Side-chain edits in a nanobody modelled against an Aquimarina DUF1579 protein

The target was a DUF1579 domain-containing protein from Aquimarina, of which the sequence may represent one domain. The site comprised strands and adjoining loops bearing aromatic, aliphatic and polar side chains. All structures were computed, and each reported effect rested on a prediction of the interface rather than a measurement.

Target sequence: MKTLHTVLVLIFVGFGCSQTIAQESIDHKYKEFNFWIGEWNVYKHNTDSIVGRSKIESIIDNKVIKETYHSTTSKYHGTSLNKYNPRIDQWEQFWVDNSGLTLHIAGNLEEGEMILQNEVITKKEVLLNKIKWQKNSNHTVRQTWYQSTDKGKNWVIVFDGDYKPVKKN

Starting nanobody sequence: QVKLQESGGGLVQPGESLTLSCAVSVRIFSNLDYGWYRQAPGKQREMVASINSSGSTDYLDSVKGRFTVSRDNTKNTVKLQMNSLKPEDTAIYYCNAILEDKLGEENYWGQGTQVTVSS

A model of the two together, with the target as the first chain:
Amino acid sequence: MKTLHTVLVLIFVGFGCSQTIAQESIDHKYKEFNFWIGEWNVYKHNTDSIVGRSKIESIIDNKVIKETYHSTTSKYHGTSLNKYNPRIDQWEQFWVDNSGLTLHIAGNLEEGEMILQNEVITKKEVLLNKIKWQKNSNHTVRQTWYQSTDKGKNWVIVFDGDYKPVKKN
Amino acid sequence: QVKLQESGGGLVQPGESLTLSCAVSVRIFSNLDYGWYRQAPGKQREMVASINSSGSTDYLDSVKGRFTVSRDNTKNTVKLQMNSLKPEDTAIYYCNAILEDKLGEENYWGQGTQVTVSS
Repeated sequence: MKTLHTVLVLIFVGFGCSQTIAQESIDHKYKEFNFWIGEWNVYKHNTDSIVGRSKIESIIDNKVIKETYHSTTSKYHGTSLNKYNPRIDQWEQFWVDNSGLTLHIAGNLEEGEMILQNEVITKKEVLLNKIKWQKNSNHTVRQTWYQSTDKGKNWVIVFDGDYKPVKKN
Repeated sequence: QVKLQESGGGLVQPGESLTLSCAVSVRIFSNLDYGWYRQAPGKQREMVASINSSGSTDYLDSVKGRFTVSRDNTKNTVKLQMNSLKPEDTAIYYCNAILEDKLGEENYWGQGTQVTVSS
């Protein structure tokens, strides 16, 4: 009789601790992209050439990160929604812009870098997209977008930008 | 990142028609805006027709009603139908594509195709 009560209590305690740890881990996952939140001047990488401004906000009870991007040199603008999807344990981004691009990518934070990717299959080719966000120690974020048309054997860079904080008063 | 190749030029008589075609090769999964430009000897390159990603068109006044630009996004082609051709339409015709992204605006050009309307 004592053995059954002891086993039940241990199972209850062990089960409760496991659920609490899992919930705290999921809560941390929602914060993994927070380093990108802010107001940014966007520069072509390794230059003083500003190409745009980006505002990145936490919305929908801090479950979604929204980018609003405007070019400083043209009429180009776009927006994305970025969310952690706990059902598949991946971050997802949906991007749209006034050039007609639609981009849906998914992935995870890997060794301090957010890496989101997709595969687009057309009648003519398979296109791989890979986008990397890299938090730097100087409070900047580098976003690099790679594409491959040969199944990842060769990659070309189609965007490489430095997000630098907009100075406030 | 975008390659353009024109075809369909040639020598024609006044009042005849030609169809120019532009084959578009693009790596970025994006809609492009297109234009047809022409350059006669000793003159500046001028826009003849444009068609944006939503299908909206614009034309040089002197070609309105005679020229029609169209696009086929499934075949990645842009066409210029040129009707009622006149000697003043003689020029090299260039296909243009405009890519806009976070880096701004970038223009791409084909090598051109000669259209000659005899007098």

Numbering ran sequentially along each chain, without an antibody scheme. Each step edited the nanobody and was compared with the reference, the best design up to that point.

Step 1. Ser30Trp enlarged a CDR1 residue that only grazed target Ser99. There was reason to expect neither stronger nor weaker binding. The indole lay against target Leu101 and Trp145, and binder Glu100 gained a backbone hydrogen bond to Ser99. These additions brought no evident advantage, and the edit was not kept.

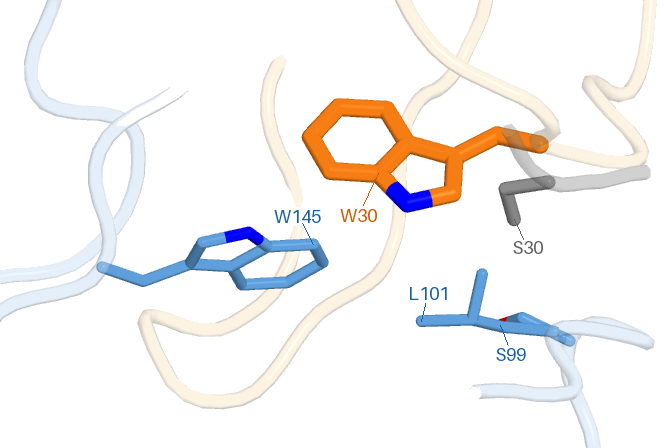
Ser30Trp is shown with target Ser99, Leu101 and Trp145, with the old side chain gray, the new one orange and target residues blue. The close-ups each come from a single predicted structure, whose polar contacts are dashed; the description keeps to bonds found in a majority of the models.

Step 2. Ile28Phe replaced a CDR1 side chain resting against target Val158. The predicted effect on binding was neutral. The ring kept that contact and reached target Gln147, suggesting that either hydrophobic shape could be accommodated. Ile28 was retained.

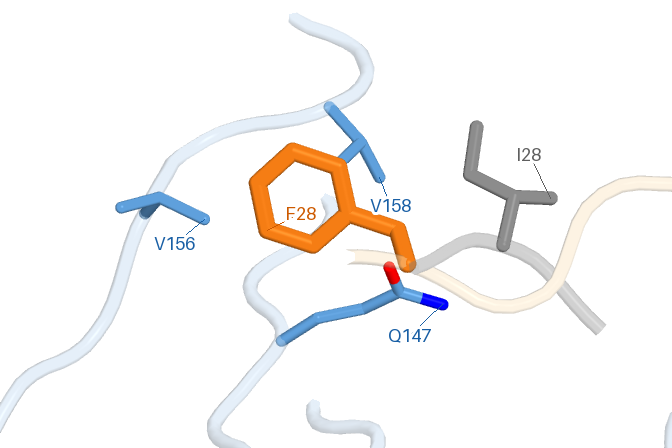
Ile28Phe is shown with target Gln147, Val156 and Val158.

Step 3. Lys102Glu reversed a charge in CDR3. The lysine formed a salt bridge with target Glu67, hydrogen bonds to Gln143 and Tyr163, and a backbone hydrogen bond to Tyr69, while lying among Tyr69, Tyr76, Trp95 and Phe159. The variant was predicted to be strongly affinity-lowering and was discarded. It could not be placed reliably on the target, plausibly because a carboxylate would repel Glu67 and suit the aromatic surroundings poorly.

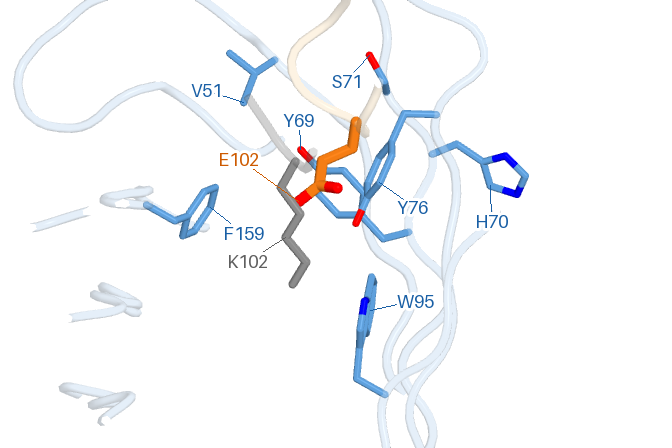
Lys102Glu, laid onto the earlier pose, is shown with target residues including Tyr69, Tyr76, Trp95 and Phe159.

Step 4. Arg27Trp/Lys102Ile changed the same lysine and a CDR1 arginine that skimmed target Leu127, Gln147 and Val156. Much weaker binding was expected, and neither edit was kept. No dependable binding arrangement emerged. Loss of the lysine's salt bridge and side-chain hydrogen bonds was a likely cause, although the two edits were not separated.

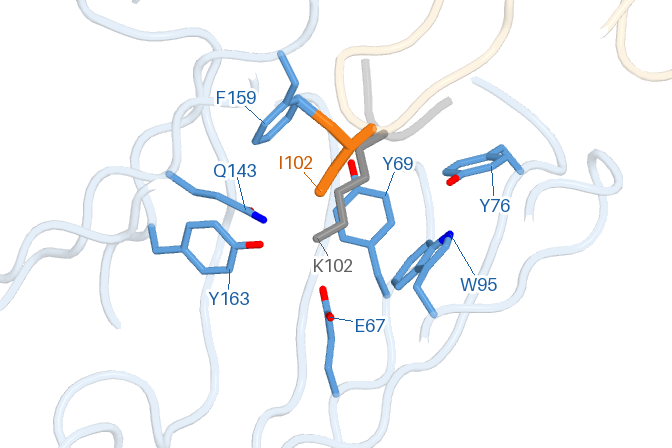
Lys102Ile is shown with target residues including Glu67, Tyr69, Trp95 and Tyr163.

Step 5. Lys102Leu alone put a hydrocarbon side chain in place of the lysine that paired with target Glu67 in the aromatic pocket. The computed assessment was strongly unfavorable, and Lys102 stayed. The nanobody's placement was again uncertain. Hydrophobicity was apparently insufficient here, since leucine could neither balance Glu67 nor donate side-chain hydrogen bonds.

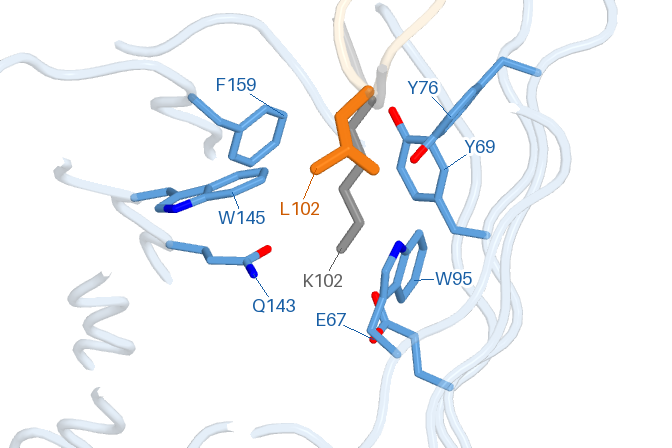
Lys102Leu is shown with target residues including Glu67, Tyr76, Trp95 and Phe159.

Step 6. Phe29Trp/Leu103Met altered a CDR1 ring that lightly touched target Thr122, Leu127 and Gln147, and a CDR3 leucine set against target Lys44, Val51 and Phe159. The variant was predicted to be affinity-preserving. Trp29 brushed target Gly100 and Leu101, while Met103 kept Lys44 and Phe159 but lost Val51. Both residues remained hydrophobic, which may explain the tolerance. The reference was unchanged.

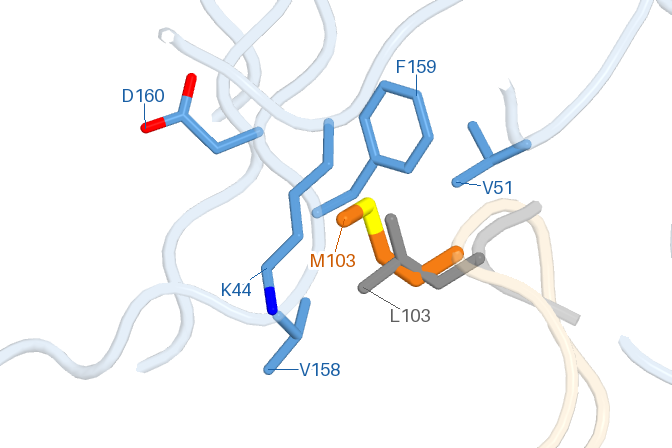
Leu103Met is shown with target residues including Lys44, Val51 and Phe159.

Step 7. Ser53Arg/Glu100Leu replaced a CDR2 serine in marginal contact with target Ser99 and a CDR3 glutamate lying against target Tyr76. There was reason to expect much stronger binding, and the variant became the reference. The pose shifted, with Arg53 hydrogen-bonding to Ser99 and Leu100 contacting both Tyr76 and Ser99. Binder Asn31 gained a hydrogen bond to target Gln147, and binder Thr74 met target Lys124. Arginine's reach and leucine's better match to an aromatic face may both have helped, but their shares were unresolved.

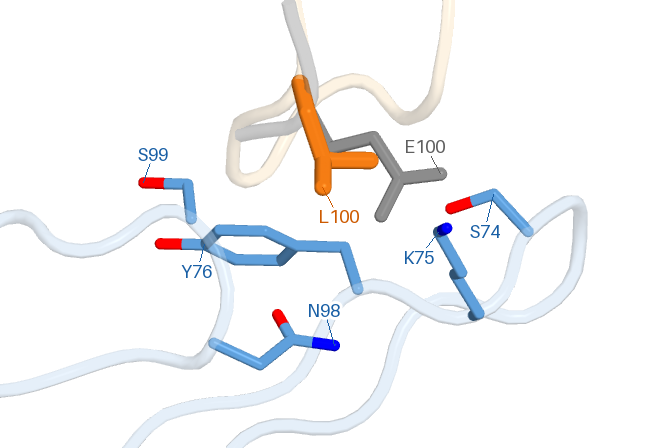
Glu100Leu is shown with target Ser74, Lys75, Tyr76, Asn98 and Ser99.

Step 8. Asp58Lys reversed the charge of a CDR2 residue with no stable target contact. The predicted effect on binding was unfavorable, and the edit was dropped. Lys58 also made no lasting contact, yet the binder lost the links from Asn31 to target Gln147, Thr74 to Lys124, and Leu100 to Ser99. The effect appeared indirect, and its origin was unclear.

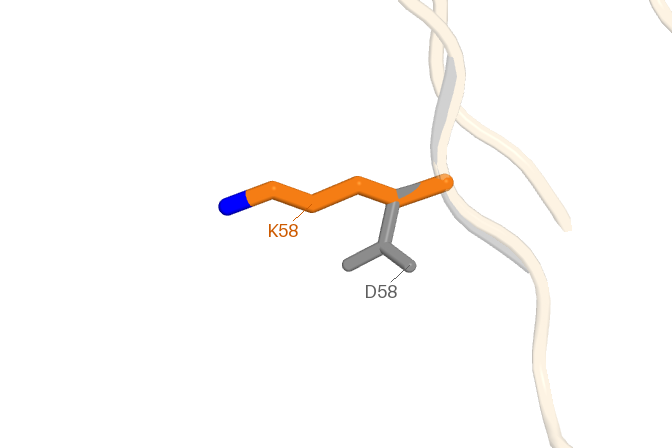
Asp58Lys is shown with the old binder laid onto the new pose and no target residue close enough to draw.

Step 9. Ile98Tyr changed a CDR3 residue that did not consistently reach the target. The variant was predicted to be affinity-enhancing and became the reference. Tyr98 only grazed target Lys75, but binder Leu100 gained contacts with target Lys75 and Asn98, and binder Ile28 with Gln147. The ring may have helped mainly by seating the neighboring loops.

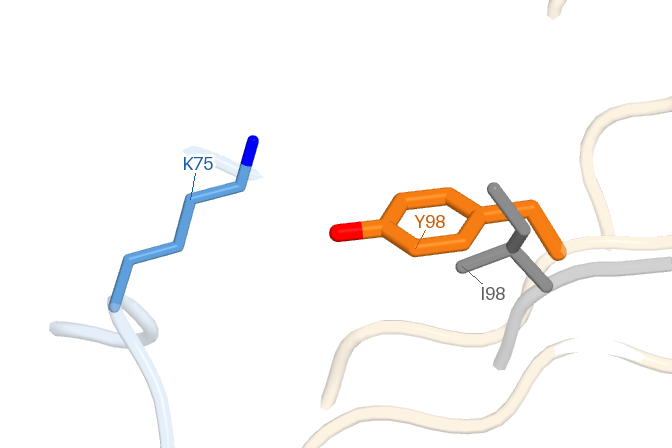
Ile98Tyr is shown with target Lys75.

Step 10. Ser30Val/Asp101Ser removed a CDR1 hydroxyl, by then hydrogen-bonded to target Glu125, and a CDR3 carboxylate at the fringe of target Tyr76 and Val158. Much weaker binding was expected, and the pair was rejected. Val30 merely brushed Gln147, and Ser101 brushed Tyr76. Binder Asn31 lost its bond to Gln147, and Leu100 its contact with target Asn98. Both loops seemed to have loosened, though neither edit could be singled out.

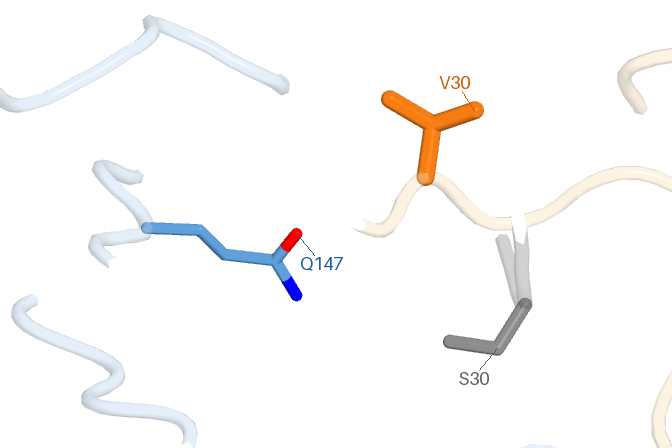
Ser30Val is shown with target Gln147, the old binder laid onto the new pose.

Step 11. Lys102Arg exchanged the cation that paired with target Glu67 and hydrogen-bonded to Gln143 and Tyr163. The computed assessment of binding was neutral, and lysine was retained. Arginine preserved the salt bridge, the aromatic contacts and the bonds to Tyr69 and Tyr163, losing only the bond to Gln143. Together with steps 3 to 5, this suggested that the pocket required a long, positively charged side chain.

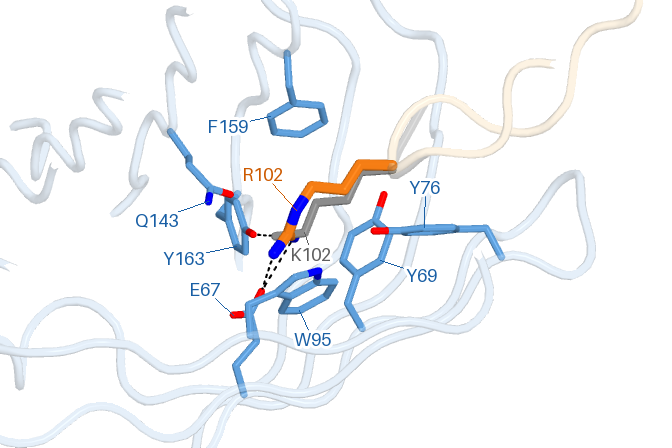
Lys102Arg is shown with target residues including Glu67, Tyr69, Gln143 and Tyr163.

Step 12. Ile28Gly/Ser30Val removed the CDR1 side chain resting on target Gln147 and Val156, along with the hydroxyl bonded to Glu125. The variant was predicted to be affinity-lowering and was set aside. Gly28 made only faint contacts and Val30 no steady ones. Binder Phe29 gained contact with target Leu127 and a backbone hydrogen bond to Gln147, while Arg53 switched its bond to the backbone of Ser99. Binder Asn31 and Leu100 lost target Gln147 and Asn98, respectively. CDR1 had probably rearranged without recovering the lost support.

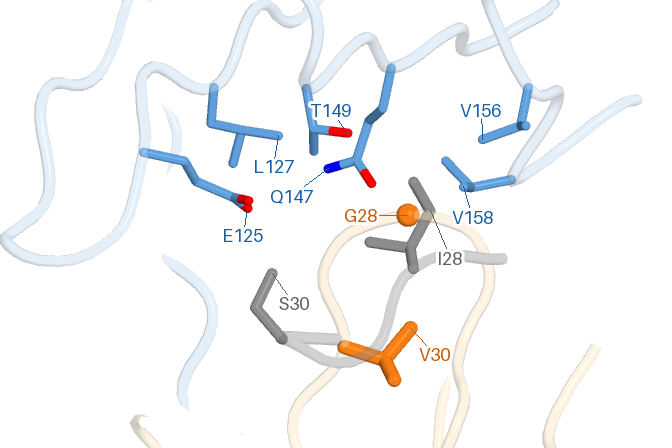
Ile28Gly/Ser30Val is shown with target residues including Glu125, Leu127, Gln147 and Val156.

Step 13. Arg53Gln shortened and neutralized the CDR2 residue hydrogen-bonded to target Ser99. There was reason to expect weaker binding, and Arg53 stayed. Glutamine still formed a hydrogen bond, but to the backbone of Ser99. Arginine's length or charge therefore seemed to matter beyond simply supplying a donor.

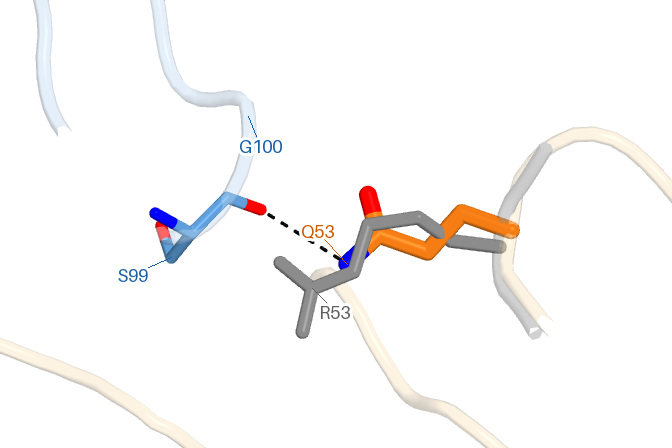
Arg53Gln is shown with target Ser99 and Gly100, the old binder laid onto the new pose.

Step 14. Leu32Tyr/Asp101Ser changed a CDR1 leucine without persistent target contact and the aspartate that skimmed target Tyr76 and Val158. The predicted effect on binding was neutral, and neither edit was carried forward. Tyr32 remained unengaged, and Ser101 grazed Tyr76. Binder Leu100 lost target Asn98 and Leu103 lost Val51, suggesting that these contacts were dispensable in this setting.

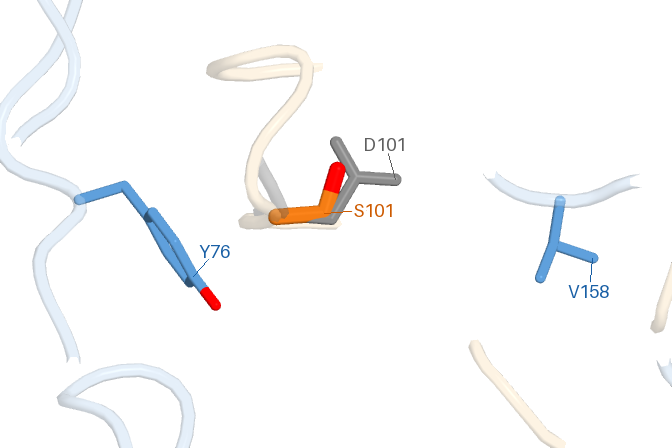
Asp101Ser is shown with target Tyr76 and Val158.

Step 15. Ser30Val alone removed the hydroxyl bonded to target Glu125. The variant was predicted to be affinity-preserving and was not adopted. Val30 settled against target Leu127 and binder Asn73 against Glu125, perhaps offsetting the lost bond. The setbacks in steps 10 and 12 thus could not be assigned to Val30 alone. Because Asp101Ser had also been tolerated alongside Leu32Tyr, the large loss in step 10 probably arose from the combination.

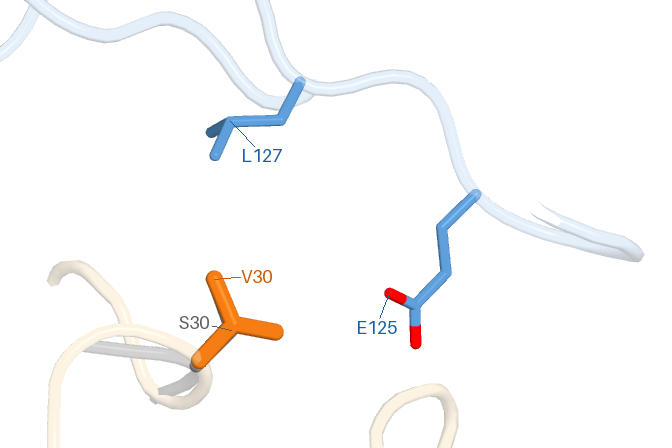
Ser30Val is shown with target Glu125 and Leu127.

The best design overall was the reference from step 9, Ser53Arg/Ile98Tyr/Glu100Leu. It was predicted to bind much more strongly than the starting nanobody, with moderate confidence in the modelled interface.

Final nanobody sequence: QVKLQESGGGLVQPGESLTLSCAVSVRIFSNLDYGWYRQAPGKQREMVASINRSGSTDYLDSVKGRFTVSRDNTKNTVKLQMNSLKPEDTAIYYCNAYLLDKLGEENYWGQGTQVTVSS

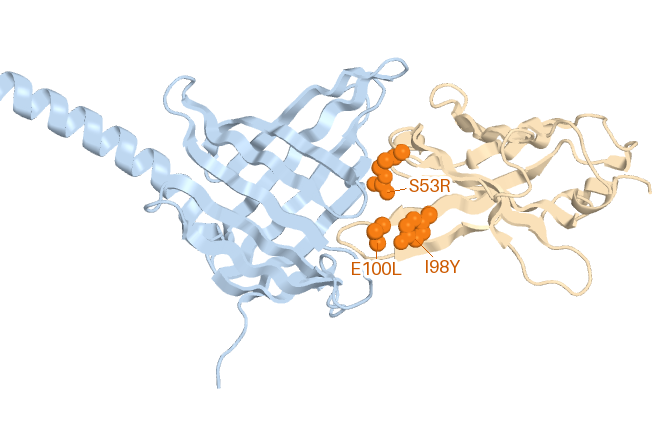
The final complex is shown with the target pale blue, the binder pale orange and the side chains that differ from the start as orange spheres.

Above all, the predictions favored a long cation, lysine or arginine, at binder position 102, paired with target Glu67 among Tyr69, Tyr76, Trp95 and Phe159. Around this anchor they favored Arg53 reaching target Ser99 together with Leu100 against the Lys75, Tyr76, Asn98 and Ser99 surface, apparently supported by Tyr98. Hydrophobic side chains suited binder position 28, near target Gln147 and Val156, and position 103, against Phe159. Binder Asn31 bonded to Gln147 in the favored pose, whereas position 30 accepted either polar or nonpolar residues as single edits.

The predictions disfavored acidic or aliphatic residues at binder position 102, glutamine at 53, lysine at 58, and Val30 combined with Gly28 or Ser101. Extra contacts did not always improve predicted binding, and edits tolerated in separate variants were not necessarily tolerated together.